The starting design is a 118-residue nanobody set against a YlxR family protein from Micrococcaceae. Its CDR1 and CDR2 loops lie across helices of the target, and CDR3 reaches a largely nonpolar patch beside them. All structures and changes in binding described here are computed predictions, and none has been checked by experiment.

Target sequence: MARTTREGGDGARMKLHQQRTCIGCRTITSKNELLRWVLNEGTPLRAVSLDLQGSAFGRGTWTHGTQKCVRQAVQRKAFARAFRSAVDDSQVVQEFTAYEDQLAARQQSGKHDESGSEI

Starting nanobody: QVQLVESGGGLVQPGGSLRLSCAASGFTFDDYSMIWVRQAPGKGPEWIAYINIFGKTYRDDSTKGRFTISRDNAKNTLYLQMTSLKPEDTALYYCARANPVSGGYAYRGPGTQVTVSS

This is the structural model for those sequences.
């Protein structure tokens, strides 16, 4: 059998092998292509919020990082189904849109790359 | 299977105009925010314009309003209208699909060269 040397070893492939279902379109894909959403434990309305750092504890759910999948998740009440409870998903689309806006600014300035400490 | 192909570059004198096109295939173009990026020799890539799926645009201040991004979803095509071109605009221009998960972009095309020289 021929042995071949590969760059990008098993660590990179294992990251790509972790898969989740996008609750917007219901397709299974790599977790690296999905945004994580969590319930805000501190609000009486159980608000759904974007977990950019992946560090929030508790149940999470995932969407593709596209307006289509985020909007479909809201339109189809997929967050309530994923969290198995009533939730407040009224700000989800606005939060994702604001995040997209910040990405454009961040790439131009580099501001958050260097000053992204938690408060 | 995702494919982006740029065209419309070339040699132009300072003060001139060009319209770049980016033909998209292999994915649902309407569902993705798109960007124009340029890379001059010896420099890193520079985001110059961004358009979301609703047609809202964001642009780099370095172009000072001289460049306009647009999209035609019926034709799966992204555009960059460039005016008042300057020698410092000389670069390889390519389109890419924005990736909010990574905070960067993916699936760039090979690019089209823009050269501004007298």
């Amino acid at each position: 059998m021929a042995r071949t040397t590969r760059e990008g070893g098993d660590g990179a492939r294992m990251k790509l092998h972790q898969q989740r279902t996008c609750i917007g379109c219901r397709t299974i894909t790599s977790k690296n292509e999905l945004l994580r959403w969590v319930l805000n434990e501190g609000t009486p309305l159980r608000a759904v919020s974007l977990d950019l750092q992946g560090s929030a504890f508790g149940r999470g759910t995932w969407t593709h990082g596209t307006q289509k999948c985020v909007r479909q998740a809201v339109q189809r009440k997929a967050f309530a189904r994923a969290f198995r409870s009533a939730v407040d998903d009224s700000q989800v689309v606005q939060e994702f849109t604001a995040y997209e806006d910040q990405l454009a600014a961040r790439q131009q300035s580099g501001k958050h790359d260097e000053s992204g400490s938690e408060i | 299977q995702v494919q982006l192909v740029e065209s419309g570059g070339g040699l132009v004198q300072p003060g001139g105009s060009l319209r770049l096109s980016c033909a998209a295939s292999g994915f649902t173009f309407d569902d993705y925010s798109m960007i124009w990026v340029r890379q001059a020799p010896g420099k890193g890539p520079e985001w110059i314009a961004y358009i979301n799926i609703f047609g809202k645009t964001y642009r780099d201040d370095s172009t000072k309003g001289r460049f306009t991004i647009s999209r035609d979803n019926a034709k799966n095509t992204l555009y960059l209208q460039m005016t008042s071109l300057k020698p410092e605009d000389t670069a390889l221009y390519y389109c890419a699909r924005a990736n909010p998960v990574s905070g960067g972009y993916a699936y760039r095309g090979p690019g089209t060269q823009v050269t501004v020289s007298s």

Residues are numbered sequentially along each chain, not by an antibody scheme. The binder's Ser33, Tyr50, Lys56 and Tyr58 face the target helix bearing Glu100, Asp101 and Ala104. On another helix, target Gln67 meets binder Ile53 and Phe54, and target Lys68 pairs with binder Asp31. In CDR3, Pro100 and Val101 cover the patch formed by target Leu35, Phe96 and Tyr99. Each mutant is compared with the working design, the best one so far, and substitutions always refer to the binder.

The first mutant is Pro100Asp. This proline rests against target Gly65, Phe96 and Tyr99, and its backbone hydrogen-bonds to that tyrosine. Applied to this binder, the substitution is predicted to yield a far looser binder. No reliable pose emerges, but a likely reason is that a carboxylate gives up water at great cost beside aromatic rings.

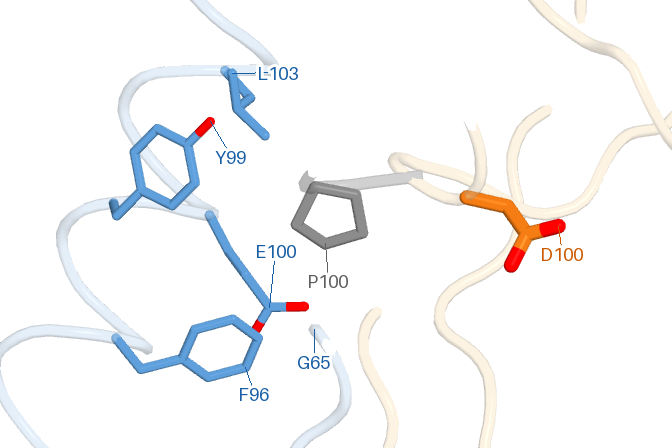
Pro100Asp laid onto the earlier pose, with the old side chain gray, the new one orange, and target residues including Phe96 and Tyr99 blue. Here and below, any dashes link polar atoms that lie close in one sampled model; only those that persist from model to model count as bonds in the text.

Next come Phe54Met and Tyr58Gly in CDR2. Phe54 touches target Gln67, while Tyr58 lies over target Asp101 and Ala104 and hydrogen-bonds to the aspartate. Once both are made, the binder is expected to grip far more loosely than the working design. It cannot be placed with confidence. Losing two rings probably costs contact surface, though neither substitution can be blamed alone.

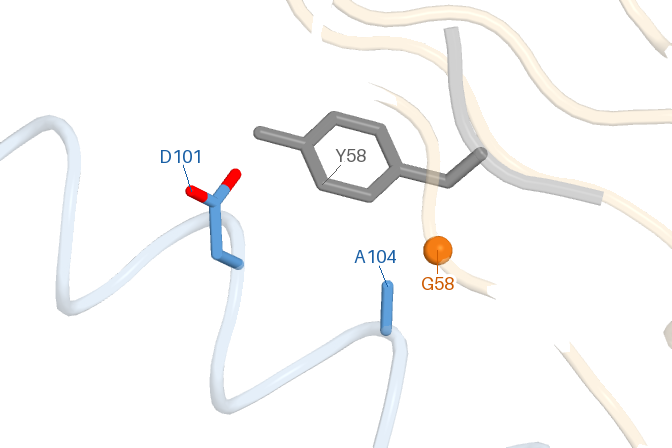
Tyr58Gly beside target Asp101 and Ala104.

Ile53Thr alters the other CDR2 residue on target Gln67, and Gly103Ser alters a CDR3 glycine whose backbone hydrogen-bonds to target Gln107. Placed in the working design, the pair shifts predicted binding unfavorably. Without a trustworthy pose, the contacts offer no explanation.

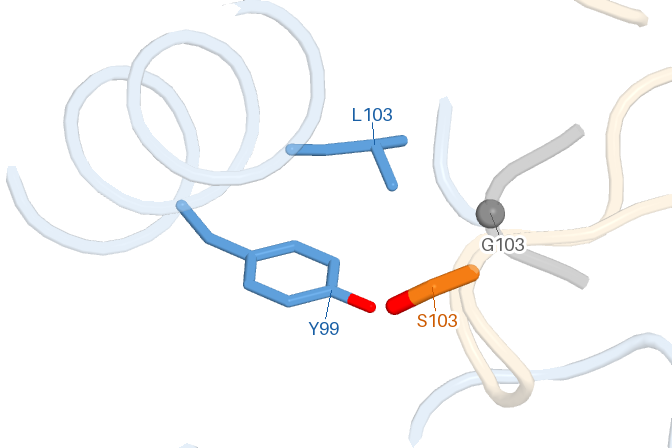
Gly103Ser near target Tyr99 and Leu103.

Tyr58Lys replaces the ring over target Asp101 and Ala104, and Val101Leu enlarges the CDR3 residue touching target Glu33, Leu34 and Leu35. Modeled together, they appear to leave binding about the same. The binder shifts: Lys58 lies against target Asp101, and Leu101 reaches target Leu35, Gly65, Phe96, Tyr99 and Leu103. Binder Asp31 gains a salt bridge to target Arg71, but Pro100 loses its hydrogen bond to target Tyr99. Such gains and losses may cancel, and the pair is not kept.

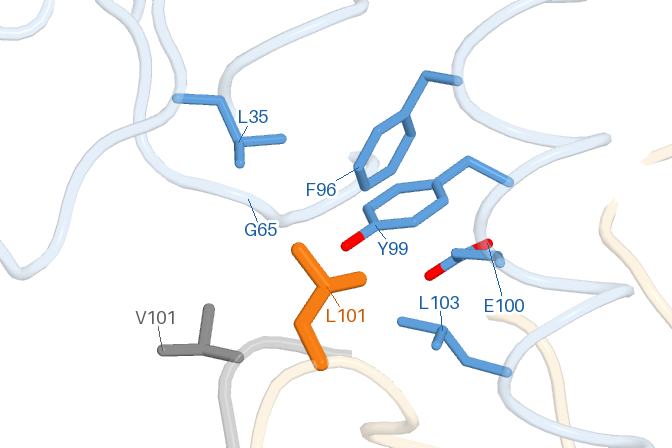
Val101Leu among target Leu35, Phe96, Tyr99 and Leu103, with the old binder laid onto the new pose.

Gly103Arg and Ala106Asp both fall in CDR3, where the glycine bonds to target Gln107 and the alanine has no lasting contact. What they produce is tighter predicted binding, and both join the working design. In a shifted pose, Arg103 lies against target Leu103, and Asp106 pairs backbone to backbone with target Glu7. Binder Leu4, Tyr105 and Tyr107 also engage target Thr4, Glu7 and Arg6, respectively. This new hold on the target's N-terminal segment plausibly explains the gain, although the two substitutions cannot be separated.

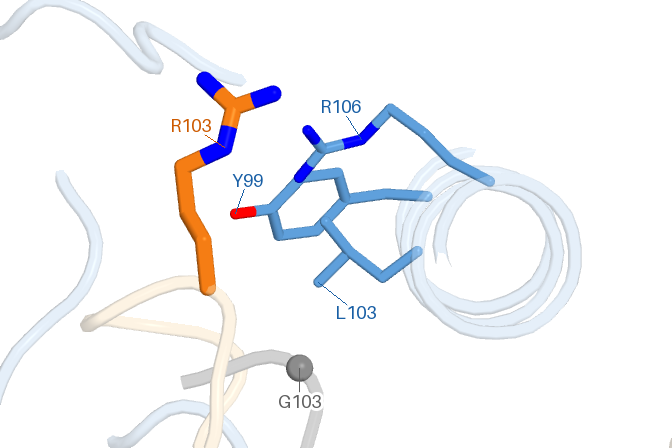
Gly103Arg with target Tyr99, Leu103 and Arg106.

The next mutant combines Phe54Thr and Tyr107Asp. Phe54 now touches target Gln67 and Arg71, and Tyr107 in CDR3 rests on target Thr4 and Arg6. This variant is predicted to bind far less strongly than the working design. Neither new residue keeps a stable contact, the pose moves, and binder Leu4 and Tyr105 lose their N-terminal contacts. The short polar side chains probably cannot cover what the rings did.

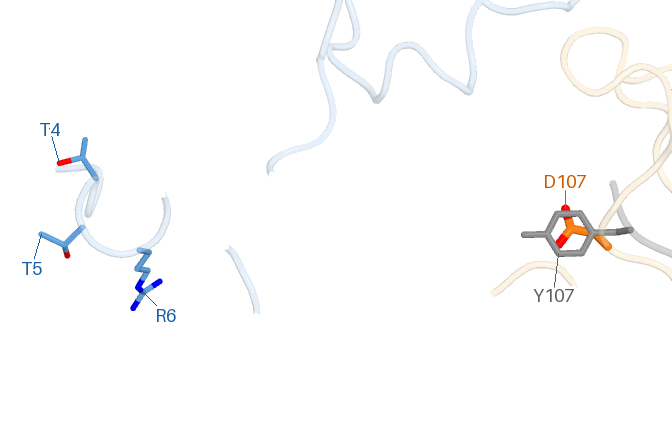
Tyr107Asp beside target Thr4, Thr5 and Arg6.

Tyr107Ala, made alone, removes the same ring from target Thr4 and Arg6. It yields what is predicted to be a looser binder. Alanine makes no lasting contact, and binder Leu4, Tyr105 and Asp106 lose theirs with target Thr4 and Glu7. The tyrosine therefore seems to hold this segment where its neighbors can reach it.

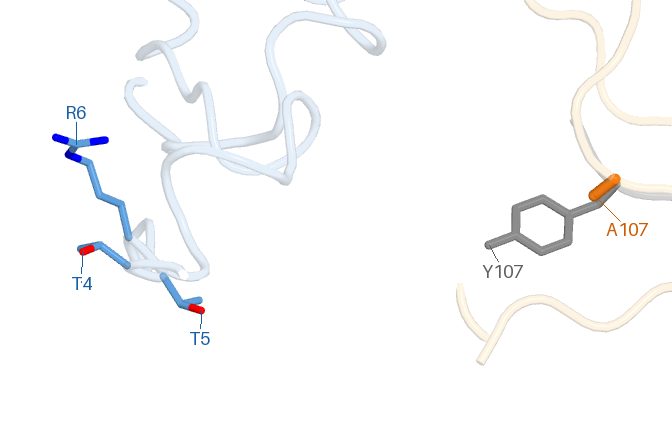
Tyr107Ala beside target Thr4, Thr5 and Arg6.

Ile53Leu exchanges the isoleucine on target Gln67 for its isomer. Once it is made, the binder is expected to grip far more loosely. There is no dependable pose to inspect. Since size and hydrophobicity hardly change, isoleucine's particular shape may matter, either for packing or for the conformation of CDR2.

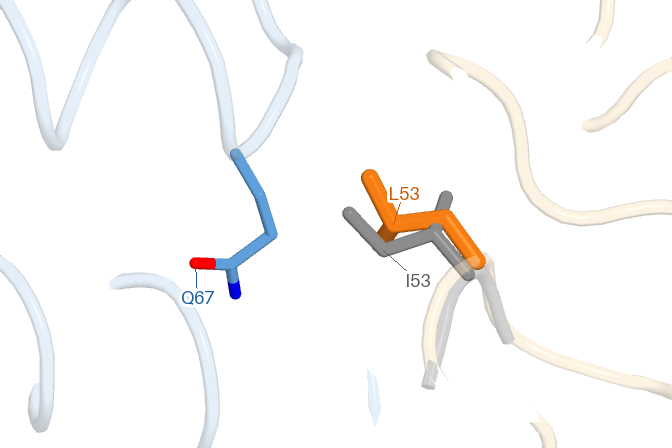
Ile53Leu next to target Gln67.

Lys56Asn replaces the CDR2 lysine that forms a salt bridge with target Asp101. Placed in the working design, it shifts computed binding unfavorably. Asparagine, shorter and uncharged, finds no steady partner, which suggests that the charge pair contributes.

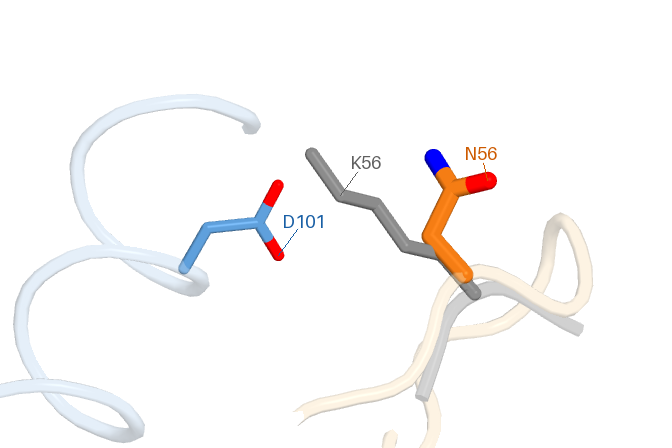
Lys56Asn next to target Asp101.

Ser33Gly removes the CDR1 hydroxyl that bonds to target Glu100, and Phe54Lys replaces the ring on target Gln67 and Arg71. When modeled, the pair appears to impair binding greatly. No clear pose results. A lost hydrogen bond and a positive charge near the target's arginine could each play a part.

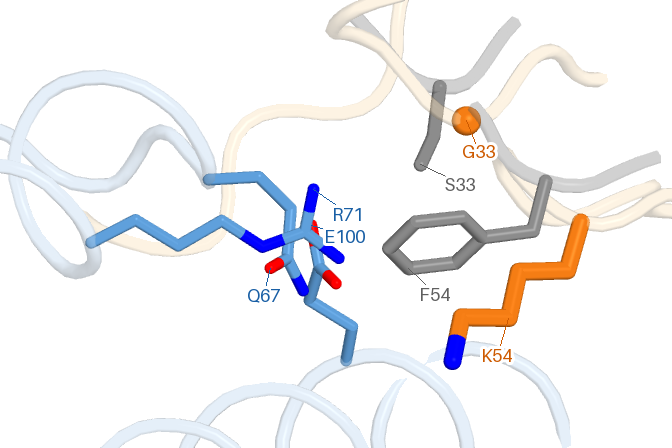
Phe54Lys and Ser33Gly with target Gln67, Arg71 and Glu100.

Asn52Thr changes a CDR2 residue that only grazes target Asp101. What it produces is tighter predicted binding, and it is carried forward. Thr52 itself merely brushes target Glu100, but binder Tyr50 now lies against that glutamate and hydrogen-bonds to it. The benefit looks indirect, with the branched threonine perhaps helping to position the tyrosine.

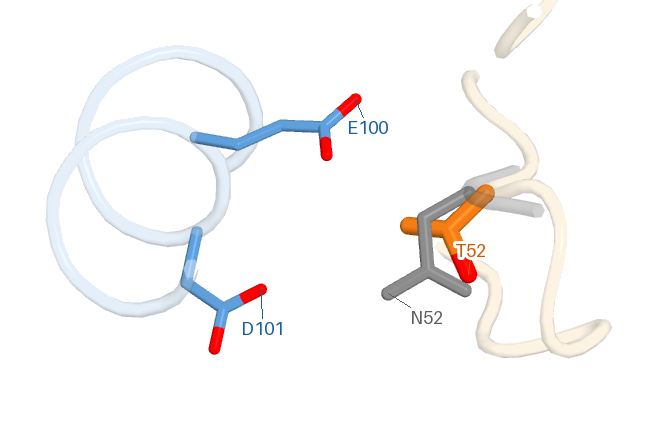
Asn52Thr near target Glu100 and Asp101.

Tyr50Lys replaces that tyrosine, which also touches target Ala104, and Pro100Trp replaces the proline on target Gly65, Phe96 and Tyr99. The variant is computed to bind far less strongly than the working design. Both newcomers find partners: Lys50 bonds to the backbone of target Leu103, Ala104 and Arg106, and Trp100 spreads over target Phe96, Glu100, Leu103 and Ala104. However, the pose shifts, and binder Ser33 loses its bond to target Glu100. The new contacts may come at the expense of a better fit.

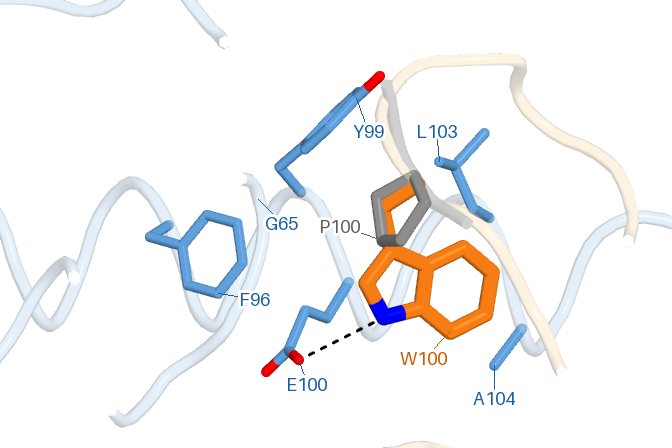
Pro100Trp among target Phe96, Tyr99, Glu100 and Leu103.

Arg59Gln alters a CDR2 residue now in only glancing contact with target Gln108, and Pro100Met again replaces the proline on the aromatic patch. Applied together, they yield a binder predicted to be tighter, and both enter the working design. The pose adjusts, and Met100 keeps the proline's contacts and backbone hydrogen bond while adding target Glu100 and Leu103. Gln59 remains marginal. Flexible, nonpolar methionine is the likelier contributor, but no mutant isolates it.

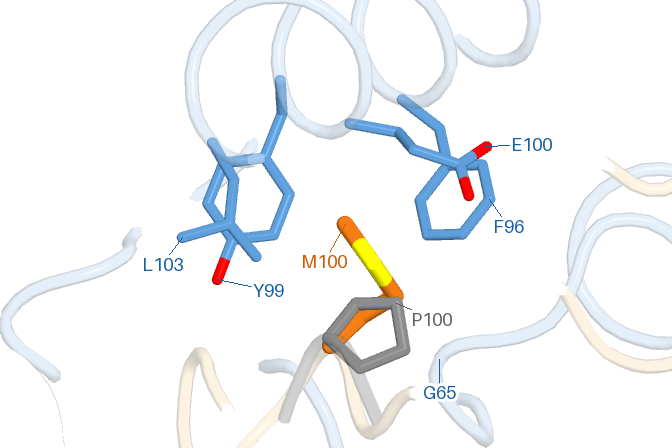
Pro100Met among target Gly65, Phe96, Tyr99, Glu100 and Leu103.

Tyr58Phe removes the hydroxyl that bonds to target Asp101, and Arg103Tyr replaces the arginine now resting on target Tyr99. Once these are made, the binder is expected to grip about as tightly as the working design, which stays unchanged. Phe58 still covers target Asp101, Ala104 and Ala105, and Tyr103 hydrogen-bonds to the backbone of target Tyr99 and Leu103. Either the lost hydroxyl matters little or the new tyrosine compensates.

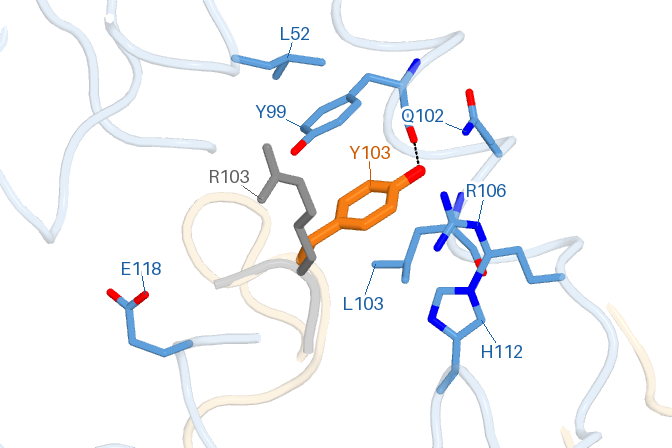
Arg103Tyr with target residues including Tyr99, Leu103 and Arg106.

Ser33Gly now comes alone, removing the serine's hydrogen bond to target Glu100. In the working design, it shifts predicted binding unfavorably. Glycine scarcely reaches the glutamate, and although binder Thr52 now packs there, that apparently does not make up for the bond.

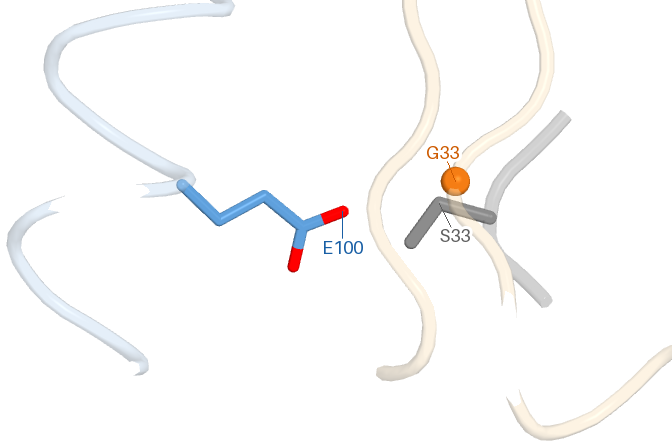
Ser33Gly next to target Glu100.

Tyr58Arg replaces the ring on target Asp101, Ala104 and Ala105, and Asp106Tyr changes the residue whose backbone pairs with target Glu7. Modeled together, they appear to impair binding severely. No convincing pose is found, so the cause stays open. Lysine at position 58 was tolerated in another pairing, which cautions against blaming positive charge alone.

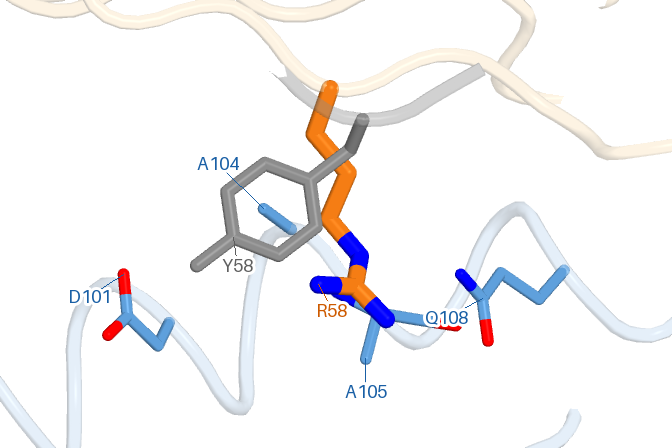
Tyr58Arg with target Asp101, Ala104, Ala105 and Gln108.

Tyr50Phe takes the hydroxyl from the tyrosine that bonds to target Glu100 and touches target Ala104. What it produces is far weaker predicted binding. The ring stays on the alanine but leaves the glutamate. Binder Ser33 also loses its bond to that glutamate, and Asp31 its salt bridge to target Lys68. A single hydroxyl thus seems to support a wider polar network.

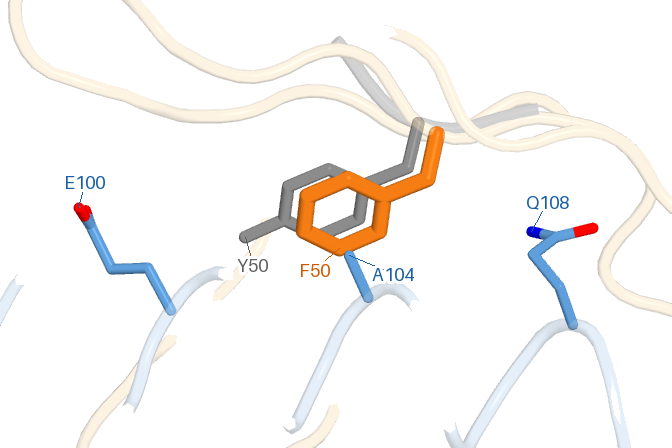
Tyr50Phe with target Glu100, Ala104 and Gln108.

The best design overall carries Asn52Thr, Arg59Gln, Pro100Met, Gly103Arg and Ala106Asp. It is predicted to bind far better than the starting design, and its interface is modeled with confidence.

Final nanobody: QVQLVESGGGLVQPGGSLRLSCAASGFTFDDYSMIWVRQAPGKGPEWIAYITIFGKTYQDDSTKGRFTISRDNAKNTLYLQMTSLKPEDTALYYCARANMVSRGYDYRGPGTQVTVSS

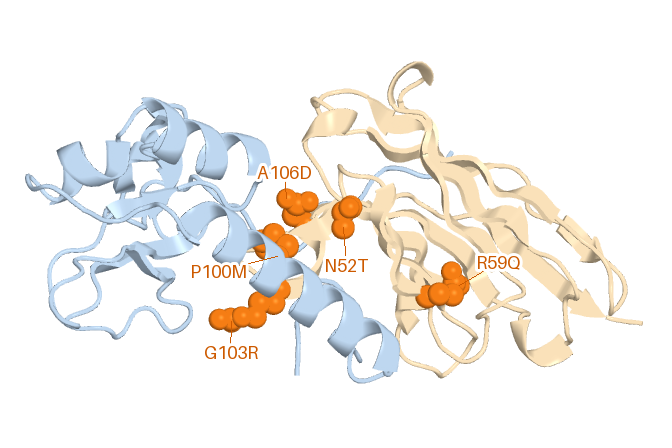
The whole final complex, with the target pale blue, the binder pale orange, and the side chains that differ from the start as orange spheres.

Against this target, the predictions favor well-placed polar partners for the acidic helix. Target Glu100 wants hydroxyls from binder Ser33 and Tyr50, apparently helped by threonine at 52, and target Asp101 wants the charge of Lys56. Around target Gln67, they favor isoleucine at binder position 53 and probably a ring at 54, though that ring was only changed in pairs. Position 58 looks more forgiving, accepting phenylalanine or lysine alongside other substitutions.

In CDR3, the predictions favor a flexible nonpolar residue at 100 against target Phe96 and Tyr99, with methionine tested only alongside Gln59. They also favor Arg103 with Asp106, and the ring of Tyr107 to hold the target's N-terminal segment. They argue against aspartate at binder position 100, the pairing of Lys50 with Trp100, and small residues at 107. They also warn against trusting a substitution because it looks conservative, since Ile53Leu and Tyr50Phe each bring a large predicted loss.